The target is an Hsp20/alpha crystallin family protein from a Calditrichota bacterium.

Target sequence: MTDPKHHSLKPATSTSLQLISPVRADLLPRPRYYLVPEVEIIATAQEILLIIDMPGVPDEWLDVVLDRDQLTVEGIVRMPAEIAANERHFFAFRRQFRIEESIDRRKVSGSFRDGELRIHLPRQDGAKPVKIRIK

Starting minibinder sequence: HLSYEELMEYWAPQFLEAVKDKYLKEVLETKDKKLGEELYEDLKKFKPYAKNPEFSKQADEVLKKIEEFLKSQ

Backbone model:
Amino acid sequence: MTDPKHHSLKPATSTSLQLISPVRADLLPRPRYYLVPEVEIIATAQEILLIIDMPGVPDEWLDVVLDRDQLTVEGIVRMPAEIAANERHFFAFRRQFRIEESIDRRKVSGSFRDGELRIHLPRQDGAKPVKIRIK
Amino acid sequence: HLSYEELMEYWAPQFLEAVKDKYLKEVLETKDKKLGEELYEDLKKFKPYAKNPEFSKQADEVLKKIEEFLKSQ
Repeated sequence: MTDPKHHSLKPATSTSLQLISPVRADLLPRPRYYLVPEVEIIATAQEILLIIDMPGVPDEWLDVVLDRDQLTVEGIVRMPAEIAANERHFFAFRRQFRIEESIDRRKVSGSFRDGELRIHLPRQDGAKPVKIRIK
Repeated sequence: HLSYEELMEYWAPQFLEAVKDKYLKEVLETKDKKLGEELYEDLKKFKPYAKNPEFSKQADEVLKKIEEFLKSQ
């Protein structure tokens, strides 16, 4: 039994244009088909949370990049060994999102576990009420 | 831990939508017989996992279109 791994490529504490470092593309199988993953969007006053369902994607084959206002998610599926003899059966999930200006791009973070990618898009602090003290 | 069958059941409807939206058109526009043969075989592998009867019917319709294309080549 392999140890369950929490996603080891998380951009926990730094401002990042890239949430998860991509594995080198020349070492990956080349997907033949790109599928659009299912996405749930949960919006609150503090953040937008993207929940992206990509079953069959291993951690090392996940690529999440934020470039300006464009968030691109790509995860290459690893086929089970009993059918993985033909590389043309490799699939990838791919989806792009346009990120609103209200999002603090420096605080974007994510985690990936058991085929579920969670991306936290915190809103900028400028929308918070400010208490003004009157002497 | 999803089994192979559970993964295929998830992937099958996603794959059919991708075929309908893009890959069937790719084959027909390029007139590439090898791509058509590969798409046919790939869709056939996913069809048994299409538990929804309407999805299974749509998969059959796409397979017929690929067959007609291949006969015309």

All structures and binding outcomes described here are computed, not measured.

## Design 1: A18L/D42S

The starting binder is the first reference. Its A18 grazes target Y34 and L35, while its D42 hydrogen-bonds to target Y33 and H89 and forms a salt bridge with R88.

The A18L/D42S variant is predicted to be strongly affinity-reducing. It cannot be placed reliably on the target, so crowding by leucine and loss of the acid are only possible causes.

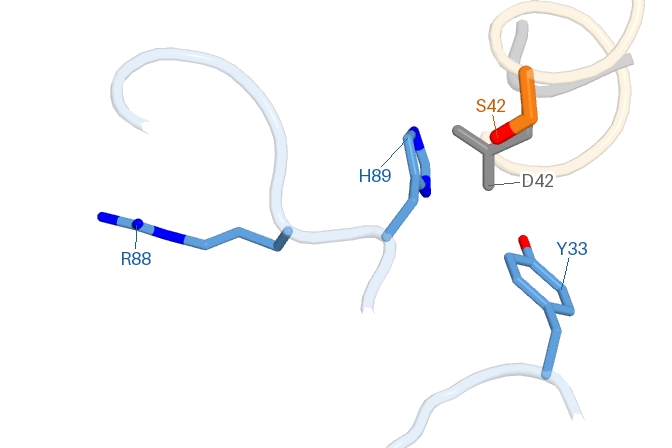
D42S near target Y33, R88 and H89, with the old side chain gray, the new one orange and target residues blue. The close-ups each come from a single predicted structure, whose polar contacts are dashed; the discussion ignores those that don't recur across predictions.

## Design 2: Y23R/E26R

Binder Y23 rests against target Y33 and hydrogen-bonds to the Y34 backbone. Binder E26 makes no lasting contact.

In silico, Y23R/E26R should lower affinity sharply. Arginine still meets target Y33 but bonds to the R32 backbone instead, and binder F15 loses target L35. With position 26 still free, the lost tyrosine is the likelier cause.

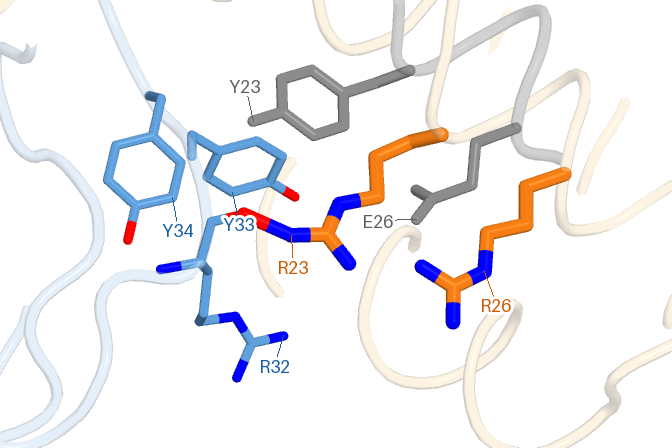
Y23R/E26R with target R32, Y33 and Y34.

## Design 3: L7Q/Y10L/E38D/L39Y

Binder L7 and Y10 both touch target P55, and Y10 also reaches D53 and F93. On the binder's second helix, E38 meets target R88 and L39 meets target Y33.

Binding with these substitutions is predicted to worsen greatly. No dependable complex emerges, so the loss cannot be traced to any one of them.

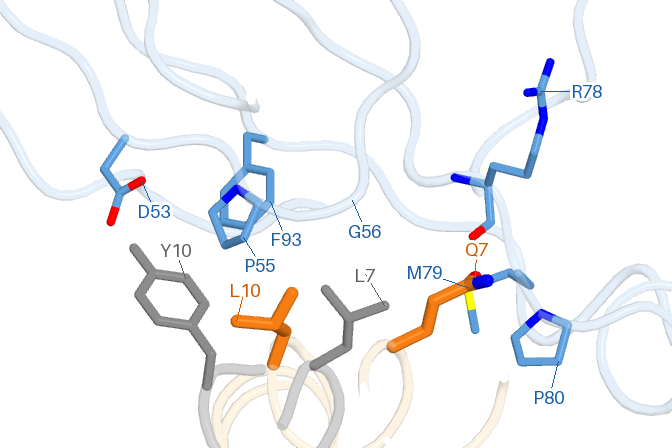
Y10L and L7Q with target residues including D53, P55 and F93.

## Design 4: W11Y/Q14E/E26K/D42K

Binder W11 contacts target V77 and M79 and hydrogen-bonds to the P55 backbone. Binder Q14 bonds to the target's V36 backbone, E26 is free, and D42 pairs with target R88.

For this variant, predicted affinity falls far below the reference, and its placement is uncertain. Repulsion may contribute, since the binder now brings a lysine toward target R88 and an acid toward target E38.

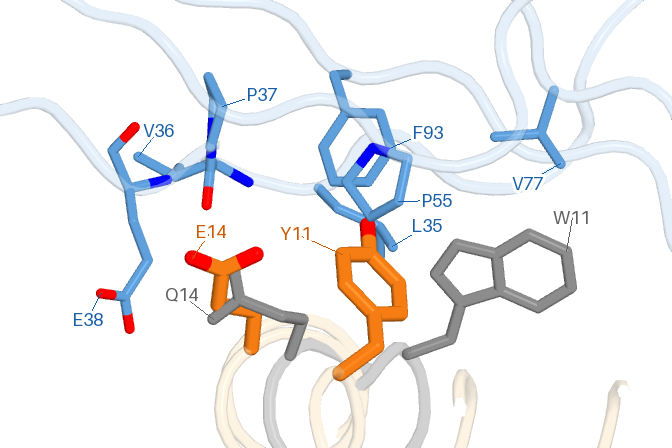
W11Y and Q14E laid onto the reference pose, with target residues including V36, E38, P55 and V77.

## Design 5: Y23M

Only binder Y23 changes, the residue that touches target Y33 and bonds to the Y34 backbone.

In complex with the target, Y23M is predicted to be a strongly affinity-reducing change. Methionine keeps the Y33 contact but cannot supply the hydrogen bond. Binder Y10, W11 and F15 also lose contacts, suggesting that the tyrosine helps seat the whole first helix.

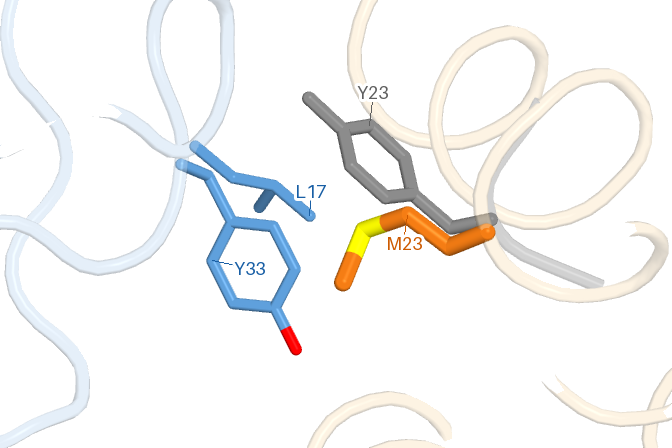
Y23M with target L17 and Y33, the old binder laid onto the new pose.

## Design 6: L7M/F15L/E41L/K45P

Binder L7 touches target P55, and F15 lies among target Y33, L35 and F91. Binder E41 skims target R88, while K45 sits near that like charge and bonds to target H89.

In silico, this combination should lower affinity. Leucine at 15 misses target L35, the other new residues make only glancing contact, and binder Y23 loses its backbone bond. Thinner packing is a plausible cause, and proline may also disturb the second helix.

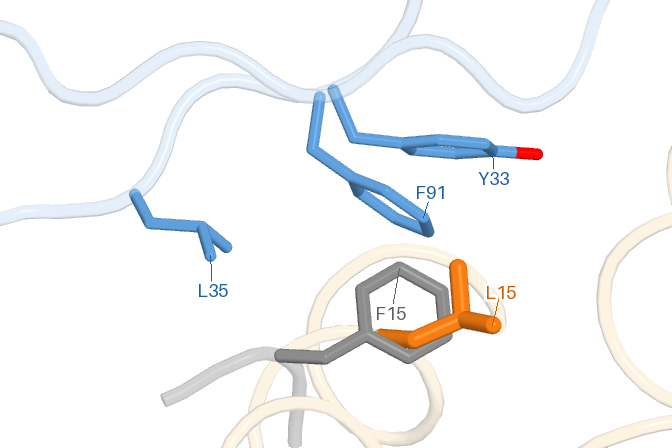
F15L with target Y33, L35 and F91.

## Design 7: M8L

Binder M8, on the first helix, has no persistent contact with the target.

Binding with M8L is predicted to improve, and this design becomes the reference. Leucine reaches target I83, and binder F46 gains target M79 and I83. The branched, less flexible side chain probably helps both helices close around this hydrophobic loop.

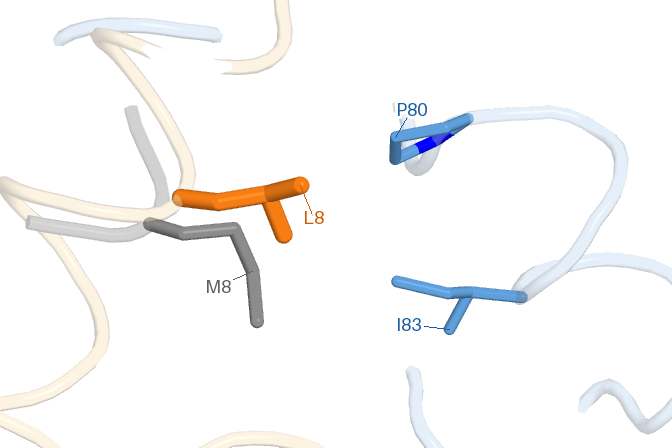
M8L with target P80 and I83.

## Design 8: Y10L/D42S

In the new reference, binder Y10 touches target P55 and F93. Binder D42 hydrogen-bonds to target Y33 and H89 and pairs with R88.

For Y10L/D42S, predicted affinity drops steeply relative to the reference. Serine preserves both hydrogen bonds but not the salt bridge, leucine misses target F93, and binder F46 loses target M79 and I83. Either shortened side chain could be responsible.

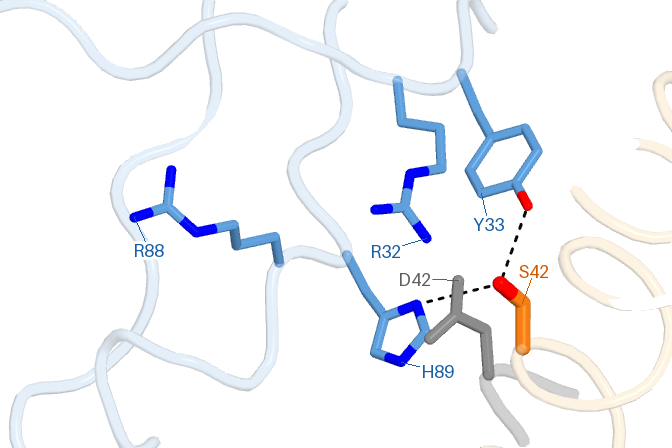
D42S with target R32, Y33, R88 and H89.

## Design 9: Y4H/W11L

Binder Y4 rests on target P80. Binder W11 bonds to the target's P55 backbone and spans V77, M79, P80, F91 and F93.

The Y4H/W11L variant is predicted to be affinity-enhancing and becomes the reference. Histidine keeps target P80 and adds a hydrogen bond to E82, while leucine touches M79, F91 and F93. The new bond or an easier hydrophobic fit may explain the gain. Evidently the tryptophan's backbone bond is dispensable here, as is the salt bridge from binder D42 to target R88, which also disappears.

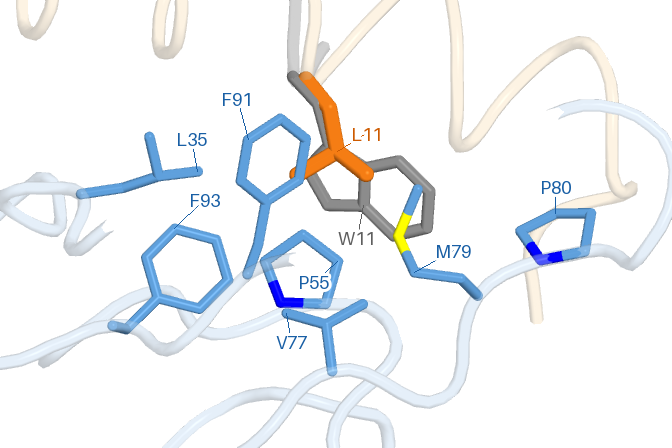
W11L with target residues including M79, F91 and F93.

## Design 10: F15L/E38R/L39F/D42M

Binder F15, L39 and D42 all contact target Y33, which binder E38 only brushes. F15 also touches target L35 and F91, and D42 now pairs with target R32.

In silico, these substitutions should lower affinity considerably. The binder shifts: positions 15, 39 and 42 leave target Y33 for F90, and the new arginine pairs with target E87. These contacts apparently cannot replace the cluster around Y33.

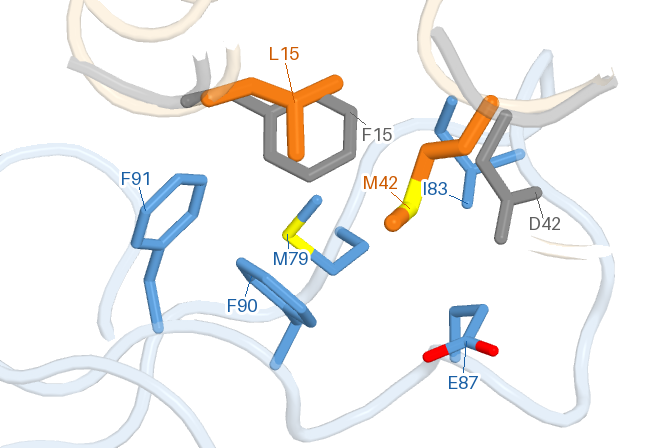
D42M and F15L with target residues including E87, F90 and F91, the old binder laid onto the new pose.

## Design 11: Q14R/F15R

Binder Q14 hydrogen-bonds to target E38, and neighboring F15 lies against target Y33, L35 and F91.

Binding with Q14R/F15R is predicted to worsen markedly, and no credible arrangement is found. Burying a charge at position 15 would be costly, though the two effects are not separated.

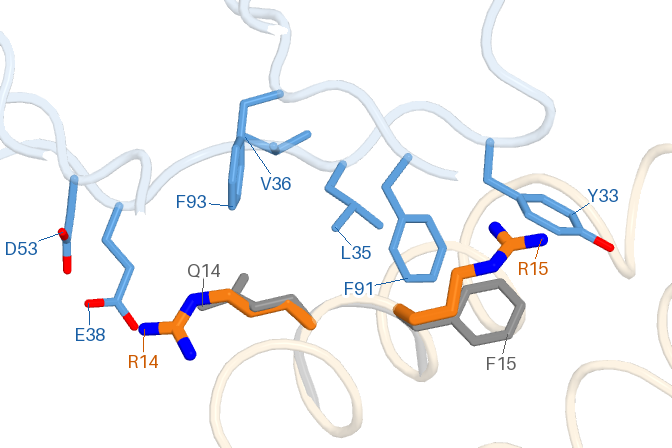
Q14R/F15R laid onto the reference pose, with target residues including Y33, L35, E38 and F91.

## Design 12: H4L/Y10F/L11V/Q14F

Binder H4, Y10 and Q14 hydrogen-bond to target E82, D53 and E38, respectively. Binder L11 touches target M79, F91 and F93.

For this variant, predicted affinity falls relative to the reference. All those hydrogen bonds vanish, and valine reaches only target F91. Phenylalanine at 14 spreads over target L35, P37, E38 and F93, but added nonpolar contact seems a poor trade for polar partners to the target's acids.

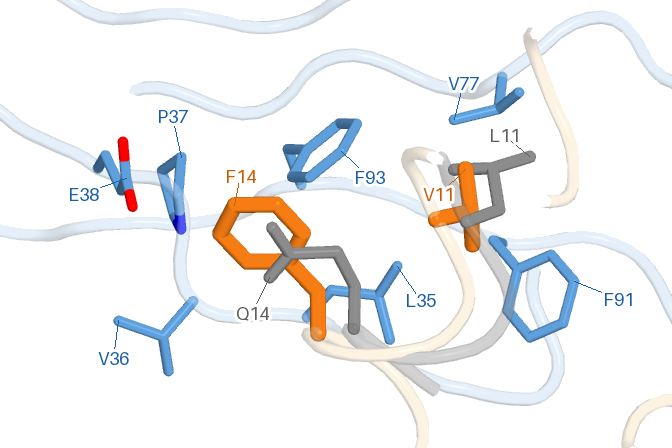
Q14F and L11V with target residues including L35, E38, F91 and F93.

## Design 13: H4Y/L11K/F15W/Y49M

Binder H4 meets target P80 and E82, and Y49 meets target I83. Binder L11 and F15 share the hydrophobic surface around target F91.

This variant is predicted to be strongly affinity-reducing. The binder moves, and lysine turns toward target V36 and E38. Tyrosine at 4 gains contacts, but tryptophan misses target L35 and methionine loses I83. Leaving the hydrophobic site at position 11 unfilled is a likely contributor.

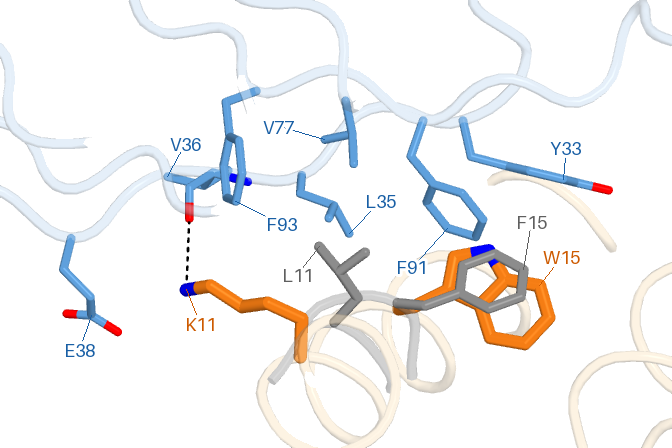
L11K and F15W with target residues including Y33, V36, E38 and F91.

## Design 14: Y10K/Y23L

Binder Y10 touches target P55 and bonds to D53. Binder Y23 touches target Y33 and bonds to the Y34 backbone.

In silico, Y10K/Y23L should lower affinity substantially. Lysine keeps target P55 and forms a salt bridge with D53. Leucine, however, lacks the backbone bond, and binder F15 again loses target L35. The resemblance to Y23M points to position 23.

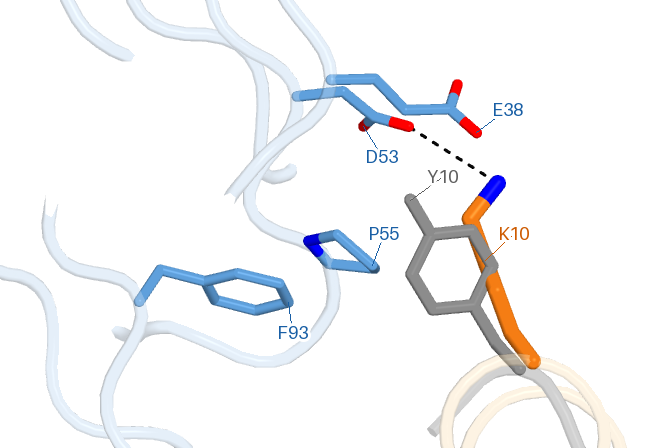
Y10K with target E38, D53, P55 and F93.

## Design 15: Q14H/A18S/G36A/E41S

Binder Q14 bonds to target E38, and A18 lightly touches target Y34 and L35. Binder G36 and E41 have no stable target contacts.

Binding with this set is predicted to improve, making it the reference. Histidine retains the bond to target E38, and serine at 18 adds one to the Y34 backbone, which binder Y23 also holds. Positions 36 and 41 remain free, though alanine may stabilize the helix better than glycine. The new bond is a plausible reason, but no substitution is tested alone.

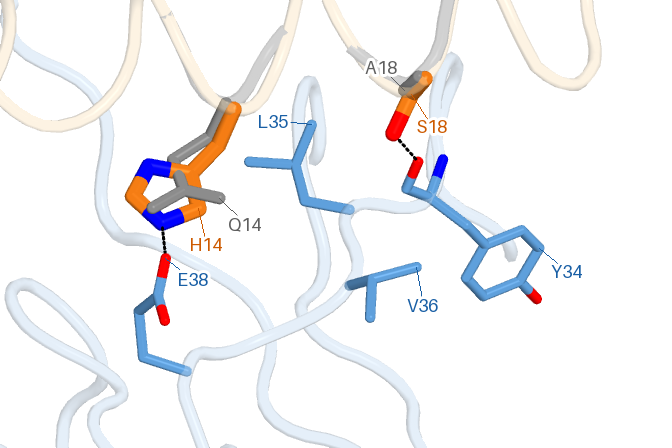
Q14H and A18S with target Y34, L35, V36 and E38.

## Design 16: Y23D

Binder Y23 lies against target Y33 and now shares the Y34 backbone with binder S18.

For Y23D, predicted affinity falls far below the reference. Aspartate touches target Y33 without the backbone bond, binder H14 loses target E38, and F15 loses target L35. Salt bridges gained elsewhere, to target R32 and R88, do not compensate. Aspartate is probably too short to do the tyrosine's job.

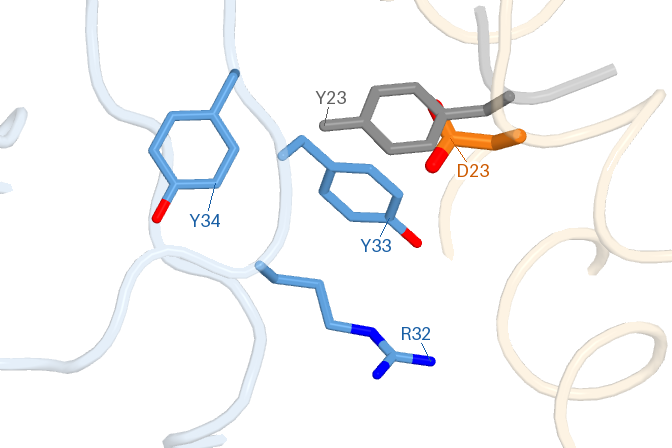
Y23D with target R32, Y33 and Y34.

## Design 17: H14R/Y23D/F46L/Y49S

Binder H14 bonds to target E38, and Y23 to the Y34 backbone. Binder F46 touches target M79, I83, F90 and F91, while Y49 covers I83.

This variant is predicted to be strongly affinity-reducing. Arginine pairs with target E38 and aspartate with R32, but neither binder S18 nor position 23 holds the Y34 backbone. Leucine keeps only target F90 and F91, and the new serine loses I83. Because Y23D alone is so costly in the model, the other substitutions are hard to judge.

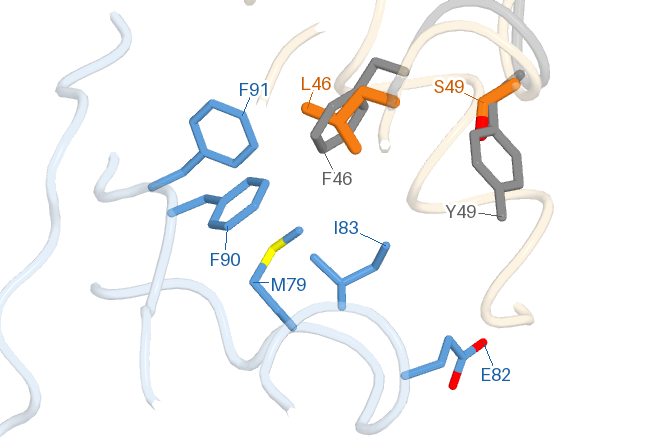
F46L and Y49S with target M79, E82, I83, F90 and F91.

## What the predictions favor

Design 15 is the best overall, carrying Y4H/M8L/W11L/Q14H/A18S/G36A/E41S. It has a confidently modelled interface and is predicted to bind far better than the starting binder.

Final sequence: HLSHEELLEYLAPHFLESVKDKYLKEVLETKDKKLAEELYSDLKKFKPYAKNPEFSKQADEVLKKIEEFLKSQ

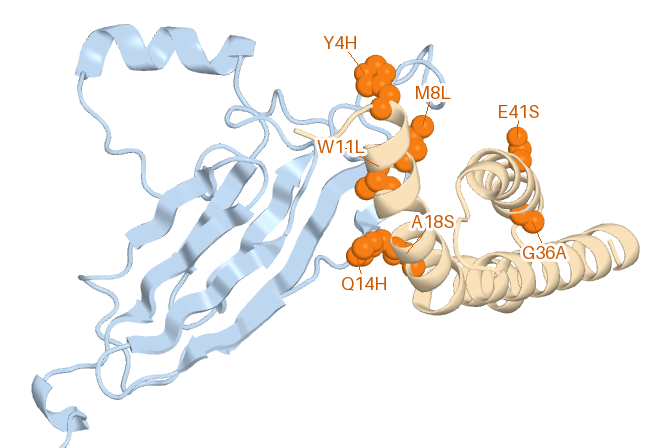
The final complex, with the target pale blue, the binder pale orange and side chains that differ from the start as orange spheres.

The predictions favor a hydrophobic center. Binder L11 and F15 cover target Y33, L35, M79, F91 and F93, while binder L7 and Y10 meet target P55. Binder L8, F46 and Y49 enclose target I83, with L8 supported by a single substitution. Leucine suits positions 8 and 11, and the best designs keep aromatic rings at 15, 46 and 49.

Around that center, the predictions favor polar partners: binder H14 for target E38, S18 and Y23 for the target's Y34 backbone, and D42 for target R32 and Y33, beside the nonpolar binder L39. Binder H4 rests on target P80, although its bond to E82 does not persist in the final model.

The clearest thing to avoid is replacing binder Y23, whose ring and hydroxyl no tested alternative matches. Variants that put a charge at 11 or 15, shrink F15 or remove D42 are also disfavored, though always alongside other substitutions. Extra salt bridges do not rescue predicted binding when hydrophobic packing and backbone hydrogen bonds are lost.